Redesigning an antibody Fv against a multidrug transporter

The target was a multidrug transporter from Erysipelotrichaceae: MYDVNEKDWKILRKKVPVWQENYMEKLNKEYIEILQREHPASQNFWDLEKRIYKDKKSIGVIIDMRRSRMIENILEFLYDK

The starting Fv, with heavy (HC) and light (LC) chains each numbered sequentially, was: VH: EVQLQQSGPELVQPGASVKISCKTSGYDFLFQILHWVKQSHGKSLEWIGGIVPLVLETSYKQSFKDKATLTVDKSSSTAYMELNSLTSEDSAVYYCATGKQAYWGQGTLVTVSA VL: DILLTQSPAILSVSPGERVSFSCRASQSISKSVHWFQQRINGSPRLLIEYASKLASGIPSRFSGSGSGTDFTLTINSVESEDIADYYCQQSYDRKPTFGSGTKLEIK

Predicted structure:
Amino acid sequence: MYDVNEKDWKILRKKVPVWQENYMEKLNKEYIEILQREHPASQNFWDLEKRIYKDKKSIGVIIDMRRSRMIENILEFLYDK
Amino acid sequence: EVQLQQSGPELVQPGASVKISCKTSGYDFLFQILHWVKQSHGKSLEWIGGIVPLVLETSYKQSFKDKATLTVDKSSSTAYMELNSLTSEDSAVYYCATGKQAYWGQGTLVTVSA
Amino acid sequence: DILLTQSPAILSVSPGERVSFSCRASQSISKSVHWFQQRINGSPRLLIEYASKLASGIPSRFSGSGSGTDFTLTINSVESEDIADYYCQQSYDRKPTFGSGTKLEIK
């Protein structure tokens, strides 16, 4: 189990919303790229829907402010890919 | 601007220990993995281990588990690596790196005298 | 551990030529490979992340490709400042490993 002091928890809670906005800005840029591909328009639309369907479940989009889940989500993000 | 400033060169005797520092600035120290990498003269890069300052979680390459100890000082945003029981095979340049290795320190030369 | 094999050990080319560096993984690592440049007496410098994404501040003559086990770094037109060692690194697991490196020499 992780032992995170109250000072660090306070810092984390303050930063998570900022990180979420930055992450979603990154996703939006990728979505624009999908729509700009040289494919039929309907293909781009459904590729985007598929991508959003996957991304809406990601830790950077769904914030879980419960302490135990937040630490696990941060570690997963740090080790992503 | 992100900076990783490492401590200066070390000349040490066999059997001794050395502690290398990596003072960081310009990024969220608690929320990034800080890695340590070894490079012997004329050789490739070898990952030693990493530490997550928020939770003090460490990981090590198996060959370094009994050689290296990674710690941090959160108040000064400084990471440390201690190498124990030094031999000539430990003579190398040691780097700290963070931000998925986008940012590297300048390296610290450790020379273990014969 | 995931082994990265780089070949050849040394590449020697003329200025302006196209050069490619090879990195092969001992298992599939998707696109979790990154490329670094290290000039003499310098620290490693990130060039390419996730197989093909150009890192910030890196000239467009550098590019990367590949997925799975075979990865390539390419310099479209080699310049004298590109004399360096080049390393691939994997981040597929939590214990990154580096390839043995390829030295680029300019004739």

All structures and binding changes described here were predicted by a computational model, and none was observed experimentally.

Round 1. With HC E57L/K100S, predicted binding worsened, and the starting design remained the incumbent. HC Glu57 had hydrogen-bonded to target Tyr2, while HC Lys100 had only grazed target Phe77, Leu78 and Asp80. The variant could not be placed reliably. A leucine side chain cannot hydrogen-bond, which may have mattered, but the two mutations were not separated.

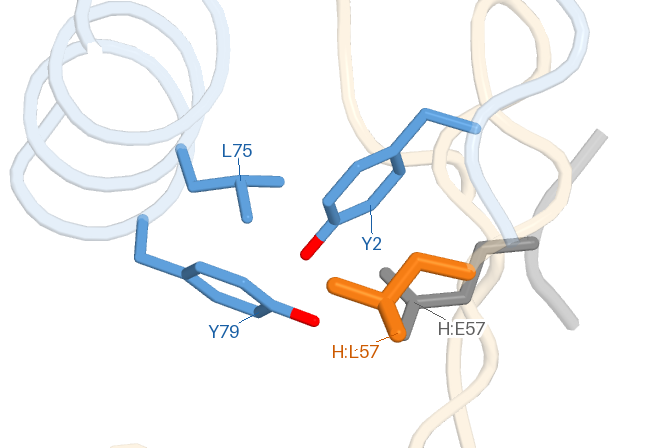
HC E57L is shown with target Tyr2, Leu75 and Tyr79, the old side chain in gray, the new in orange and target residues in blue. Here and below, any dashes link polar atoms that lie close in one sampled model; the text goes by what most predictions agree on, which may be fewer bonds.

Round 2. Against the incumbent, HC I33V/LC R94L lost heavily on predicted binding and was dropped. HC Ile33 had rested against target Leu78 and Tyr79, and LC Arg94 against the same tyrosine. No dependable complex emerged. Both replacements were smaller, so they may have left this hydrophobic helix end poorly covered.

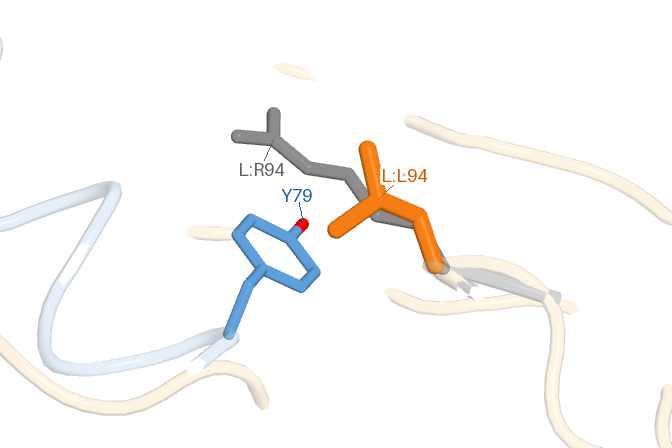
LC R94L is shown beside target Tyr79, with the variant overlaid on the earlier pose.

Round 3. When it came to HC D28F/L30F, modelled binding got better, and the pair was carried forward. In CDR-H1, Asp28 had formed a salt bridge with target Lys15; HC Phe28 instead lay against target Ile11, Leu12 and Lys15. HC Phe30 met target Asp8, as the leucine had. Nearby, HC Phe31 traded target Ile11 for Val16 and Ile74. Covering the helix's nonpolar face was plausibly worth more than the charge pair.

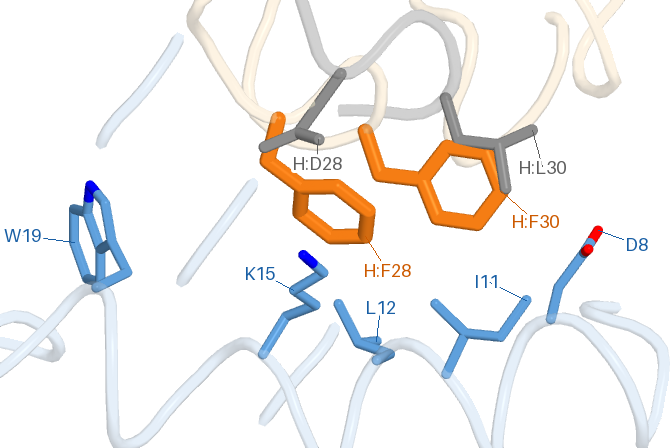
HC D28F/L30F is shown with target Asp8, Ile11, Leu12, Lys15 and Trp19.

Round 4. The binder carrying HC I33L/L54F fell far short of the incumbent in predicted binding and was discarded. HC Ile33 had touched target Leu78 and Tyr79, and HC Leu54, in CDR-H2, target Leu12 and Ile74. Both mutations preserved hydrophobic character while changing shape. The variant's placement was uncertain, so contacts could not explain the loss.

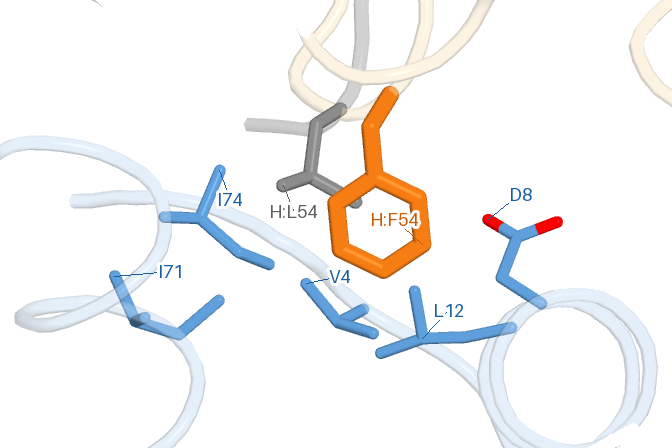
HC L54F is shown with target Val4, Asp8, Leu12, Ile71 and Ile74.

Round 5. For HC P53V/L54F, the prediction was weaker binding, and the incumbent stayed. HC position 53 made no lasting contact as either residue. HC Phe54 kept target Leu12 and Ile74 and added Ile71, Leu75 and Leu78. However, HC Phe28 shifted from target Ile11 and Lys15 toward Val18, Trp19 and Asn22, and HC Phe30 left target Asp8. The ring's gains may have come at the expense of CDR-H1's fit.

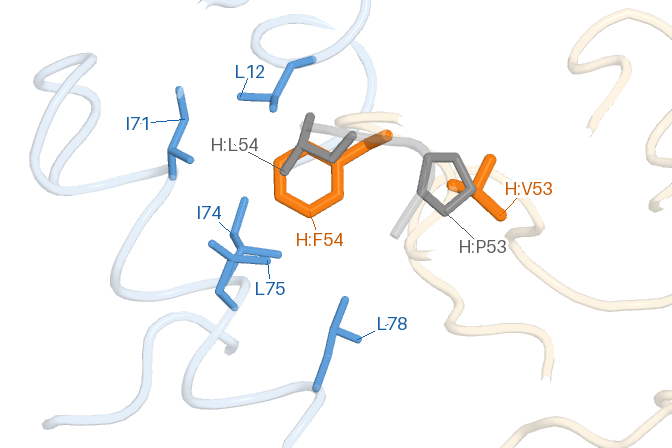
HC P53V/L54F is shown with target Leu12, Ile71, Ile74, Leu75 and Leu78.

Round 6. Set against the incumbent, HC F30K/V55I lost by a wide margin on computed binding and was rejected. HC Phe30 had contacted target Asp8, and HC Val55 target Tyr2 and Leu75. Lysine could in principle pair with that aspartate, but no trustworthy arrangement was found. Either losing the ring or enlarging the valine could have been responsible.

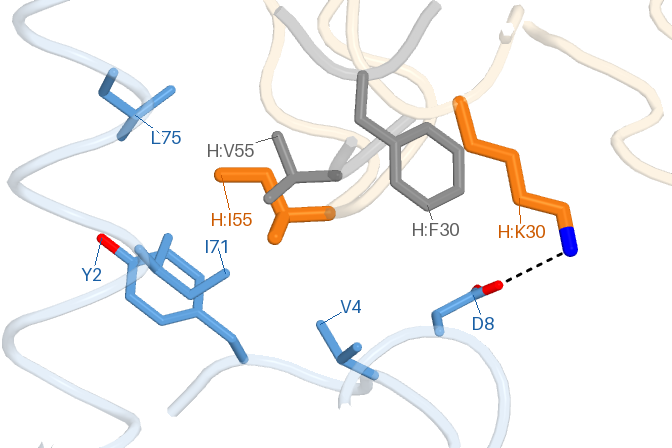
HC F30K/V55I is shown with target Tyr2, Val4, Asp8, Ile71 and Leu75.

Round 7. As for HC F31I/I33L, predicted binding improved, giving a new incumbent. HC Phe31 had contacted target Leu12, Val16, Trp19 and Ile74; the smaller isoleucine sat against Trp19, Ile74 and Phe77. HC Leu33 retained target Leu78 and Tyr79. HC Tyr27 gained packing and a hydrogen bond with target Trp19, and HC Phe30 reached target Ile11, although HC Val55 lost target Leu75. Less bulk at HC position 31 perhaps let the loop settle, but neither mutation could be credited alone.

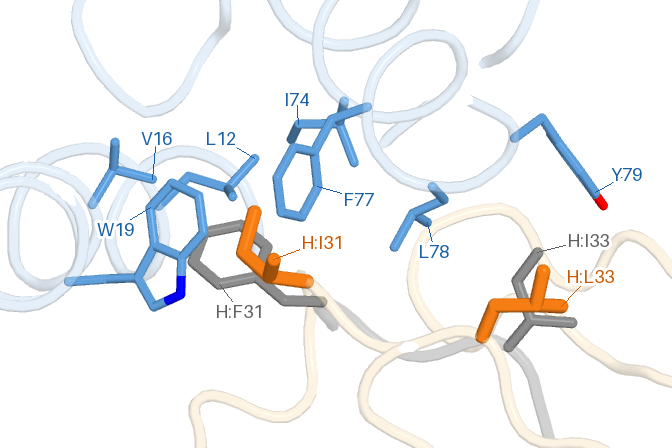
HC F31I/I33L is shown with target Leu12, Val16, Trp19, Ile74, Phe77, Leu78 and Tyr79.

Round 8. The variant with HC Y27W/V55T underperformed the incumbent in modelled binding and was set aside. HC Trp27 only brushed target Trp19, giving up the tyrosine's hydrogen bond and close fit. HC Thr55 still met target Tyr2, though with a hydroxyl replacing one of valine's methyl groups. The loosened Trp19 contact offered the more visible explanation.

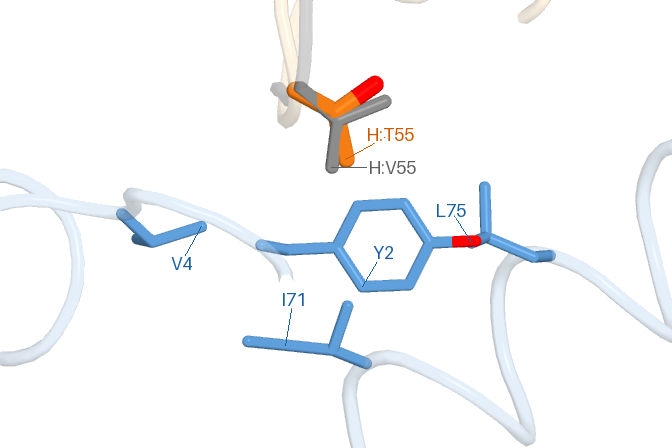
HC V55T is shown with target Tyr2, Val4, Ile71 and Leu75.

Round 9. With HC V52L/LC Y92N, expected binding worsened sharply, and neither mutation was kept. HC Val52 had nestled against target Leu78 and Tyr79, and LC Tyr92, in CDR-L3, against target Lys81. The model gave no reliable bound structure. Leucine may have crowded the helix, while asparagine offered less surface for the lysine's aliphatic stem.

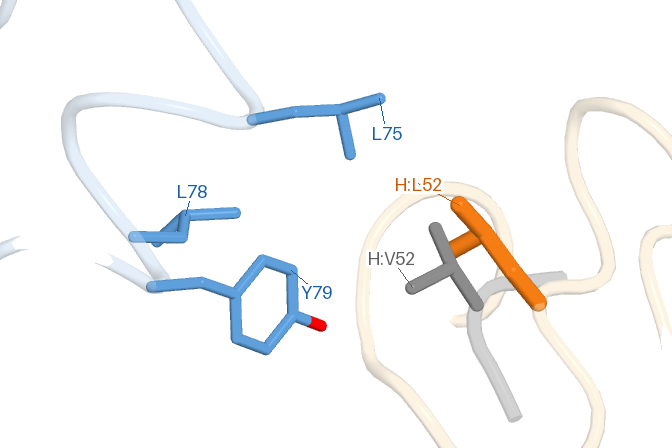
HC V52L is shown with target Leu75, Leu78 and Tyr79.

Round 10. Against the incumbent, HC P53V/L54F won on predicted binding and was adopted. HC Val53, like the proline, had no persistent target contact. HC Phe54 kept the leucine's contacts with target Val4, Leu12, Ile71 and Ile74 and added Asp8 and Trp9, spanning two helices. HC Val55 also gained target Ile71, and framework HC Lys74 leaned on target Asp8, while HC Lys100 lost a hydrogen bond to the backbone of target Phe77. The same pair had lost in round 5, before HC F31I/I33L was in place, suggesting that the reshaped CDR-H1 let the ring sit differently.

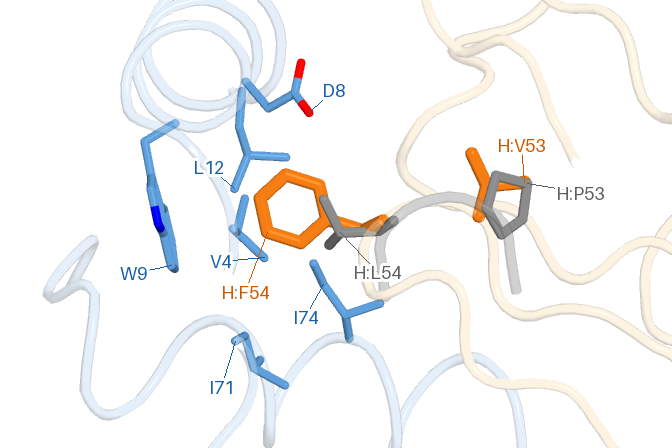
HC P53V/L54F is shown with target Val4, Asp8, Trp9, Leu12, Ile71 and Ile74.

Round 11. When it came to LC Y50L/K53D, computed binding got worse, and the incumbent stood. In CDR-L2, Tyr50 had hydrogen-bonded to the backbone of target Asp80 and lain along Lys81. LC Lys53 had formed a salt bridge with target Glu30, albeit near the like charge of target Arg51. Neither replacement held a steady contact, so any relief from that repulsion apparently failed to repay the lost interactions.

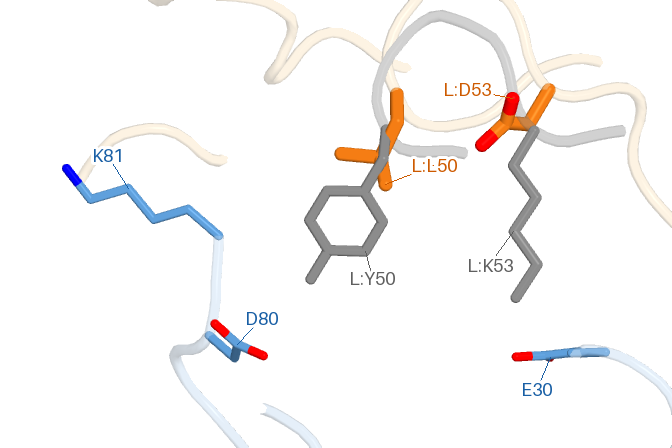
LC Y50L/K53D is shown with target Glu30, Asp80 and Lys81.

Round 12. The binder carrying HC F30I/LC Y50R was predicted to bind far less well than the incumbent and was dropped. HC Phe30 had covered target Asp8, Ile11 and Leu12, whereas isoleucine reached only Ile11. LC Arg50 still lay against target Lys81 but hydrogen-bonded to its backbone instead of Asp80's. Reduced coverage of the helix was a plausible cost, though the arginine may have contributed.

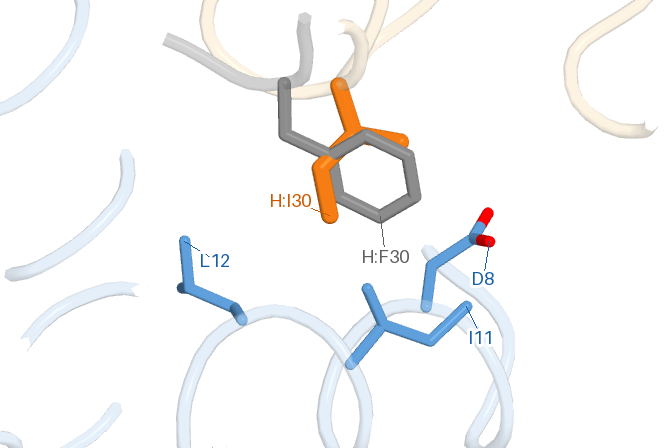
HC F30I is shown with target Asp8, Ile11 and Leu12.

Round 13. For HC F28L/L33F, the model predicted much weaker binding, leaving the incumbent in place. HC Leu28 kept target Lys15, Val16 and Trp19 but lost the ring's reach to Leu12. HC Phe33 still contacted target Leu78 and Tyr79, while HC Val52 lost target Leu75 and Tyr79, as though displaced by the added bulk. A new salt bridge from HC Lys100 to target Asp80 did not compensate.

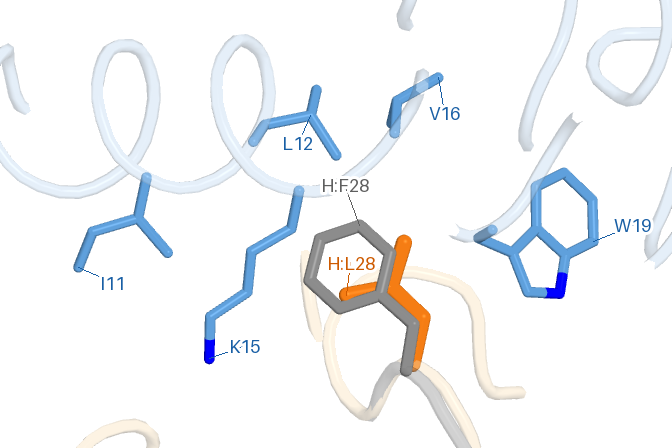
HC F28L is shown with target Ile11, Leu12, Lys15, Val16 and Trp19.

Round 14. Compared with the incumbent, HC F28E/F54L lost heavily on modelled binding and was rejected. HC Glu28 touched target Lys15 and Trp19 without forming a salt bridge, and gave up Leu12 and Val16. HC Leu54 kept target Leu12, Ile71 and Ile74 but lost Val4, Asp8 and Trp9. HC Lys100 gained polar bonds to target Phe77 and Asp80, yet the lost aromatic packing appeared to matter more.

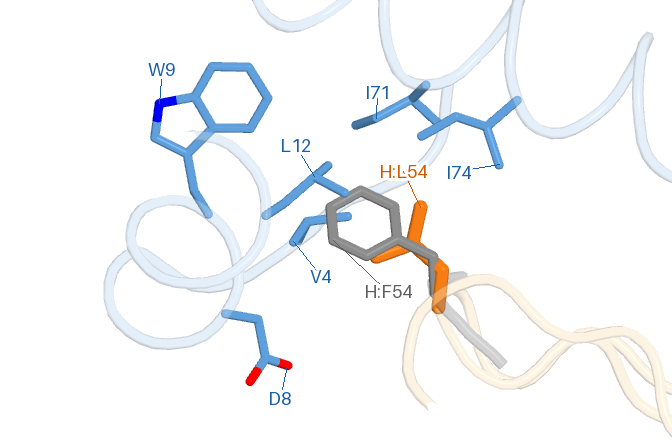
HC F54L is shown with target Val4, Asp8, Trp9, Leu12, Ile71 and Ile74.

Round 15. As for LC S32R/Y50R, predicted binding got much worse, and the pair was discarded. LC Ser32 and Tyr50 had hydrogen-bonded to the backbones of target Lys81 and Asp80, respectively. Both arginines engaged Asp80, LC Arg32 through its backbone and LC Arg50 by a salt bridge. Meanwhile, HC Phe28 lost target Leu12, Lys15 and Val16, and HC Tyr27 gained target Val18 and Asn22. The long side chains may have shifted the whole Fv on the target.

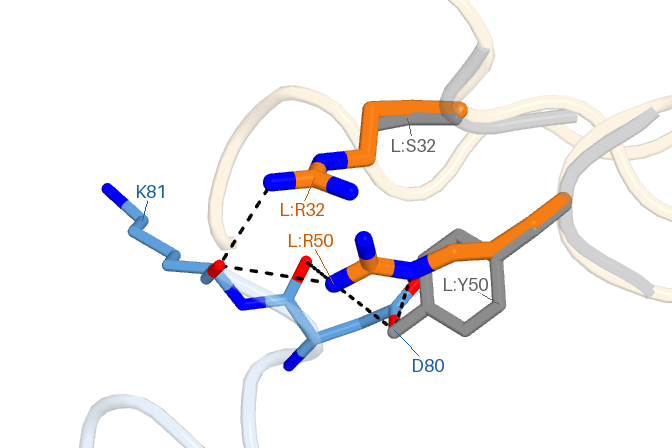
LC S32R/Y50R is shown with target Asp80 and Lys81, with the earlier binder overlaid on the new pose.

Round 16. The variant with HC F28H/V55R greatly underperformed the incumbent in computed binding and was not kept. HC Phe28 had covered target Leu12, Lys15, Val16 and Trp19, and HC Val55 target Tyr2 and Ile71. The variant's position remained unresolved. Polar histidine and long, charged arginine probably suited these largely nonpolar patches poorly.

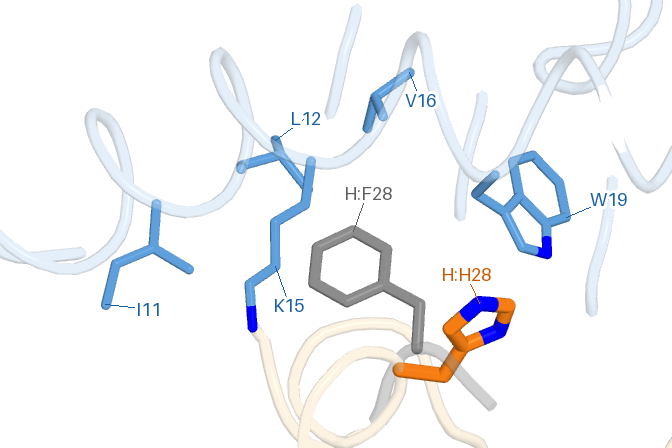
HC F28H is shown overlaid on the earlier pose, with target Ile11, Leu12, Lys15, Val16 and Trp19.

Round 17. With HC L33P/LC R94I, predicted binding worsened greatly, and the incumbent was retained. HC Leu33 had contacted target Leu78 and Tyr79, with LC Arg94 also against Tyr79. No convincing complex was obtained. Proline may have distorted the binder's backbone, and isoleucine lacked arginine's reach.

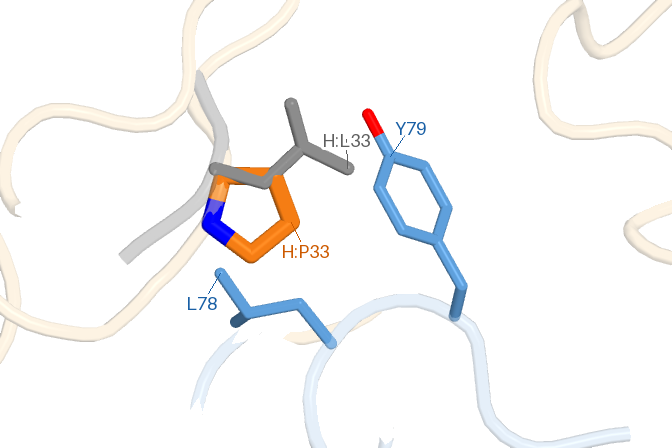
HC L33P is shown overlaid on the earlier pose, with target Leu78 and Tyr79.

The best design came from round 10 and carried HC D28F/L30F/F31I/I33L/P53V/L54F with an unchanged LC. Its interface was confidently modelled, and it was predicted to bind far better than the start.

Its sequence was: VH: EVQLQQSGPELVQPGASVKISCKTSGYFFFIQLLHWVKQSHGKSLEWIGGIVVFVLETSYKQSFKDKATLTVDKSSSTAYMELNSLTSEDSAVYYCATGKQAYWGQGTLVTVSA VL: DILLTQSPAILSVSPGERVSFSCRASQSISKSVHWFQQRINGSPRLLIEYASKLASGIPSRFSGSGSGTDFTLTINSVESEDIADYYCQQSYDRKPTFGSGTKLEIK

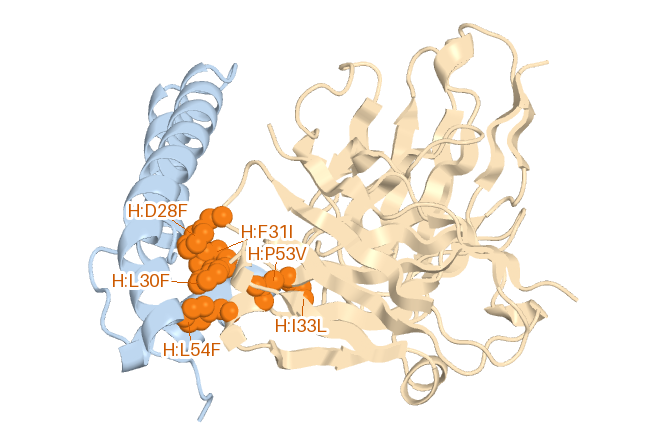
The final complex is shown with the target in pale blue, the binder in pale orange and the mutated side chains as orange spheres.

The predictions favored broad hydrophobic coverage of the target's helices. Phenylalanines at HC 28, 30 and 54 covered the face running from target Asp8 to Trp19, with the last also reaching Ile71 and Ile74. Smaller aliphatic residues suited the positions around them: HC Ile31 against target Trp19, Ile74 and Phe77, HC Leu33 and Val52 around target Tyr79, and HC Val55 by target Tyr2 and Ile71.

They also favored keeping the polar partners: HC Glu57 for target Tyr2, HC Lys74 for target Asp8, and LC Lys53 for target Glu30. LC Ser32, Tyr50, Tyr92 and Arg94 held the target's end, from Tyr79 to Lys81, through packing and backbone hydrogen bonds.

The predictions argued against shrinking or charging the three phenylalanines, placing phenylalanine or proline at HC 33, enlarging HC Val52 or Val55, and replacing LC Tyr50 or Arg94. New salt bridges to target Asp80 never offset lost packing. Because mutations always came in pairs, these single-position preferences remained inferences, and HC P53V/L54F was favored only once HC F31I/I33L was present.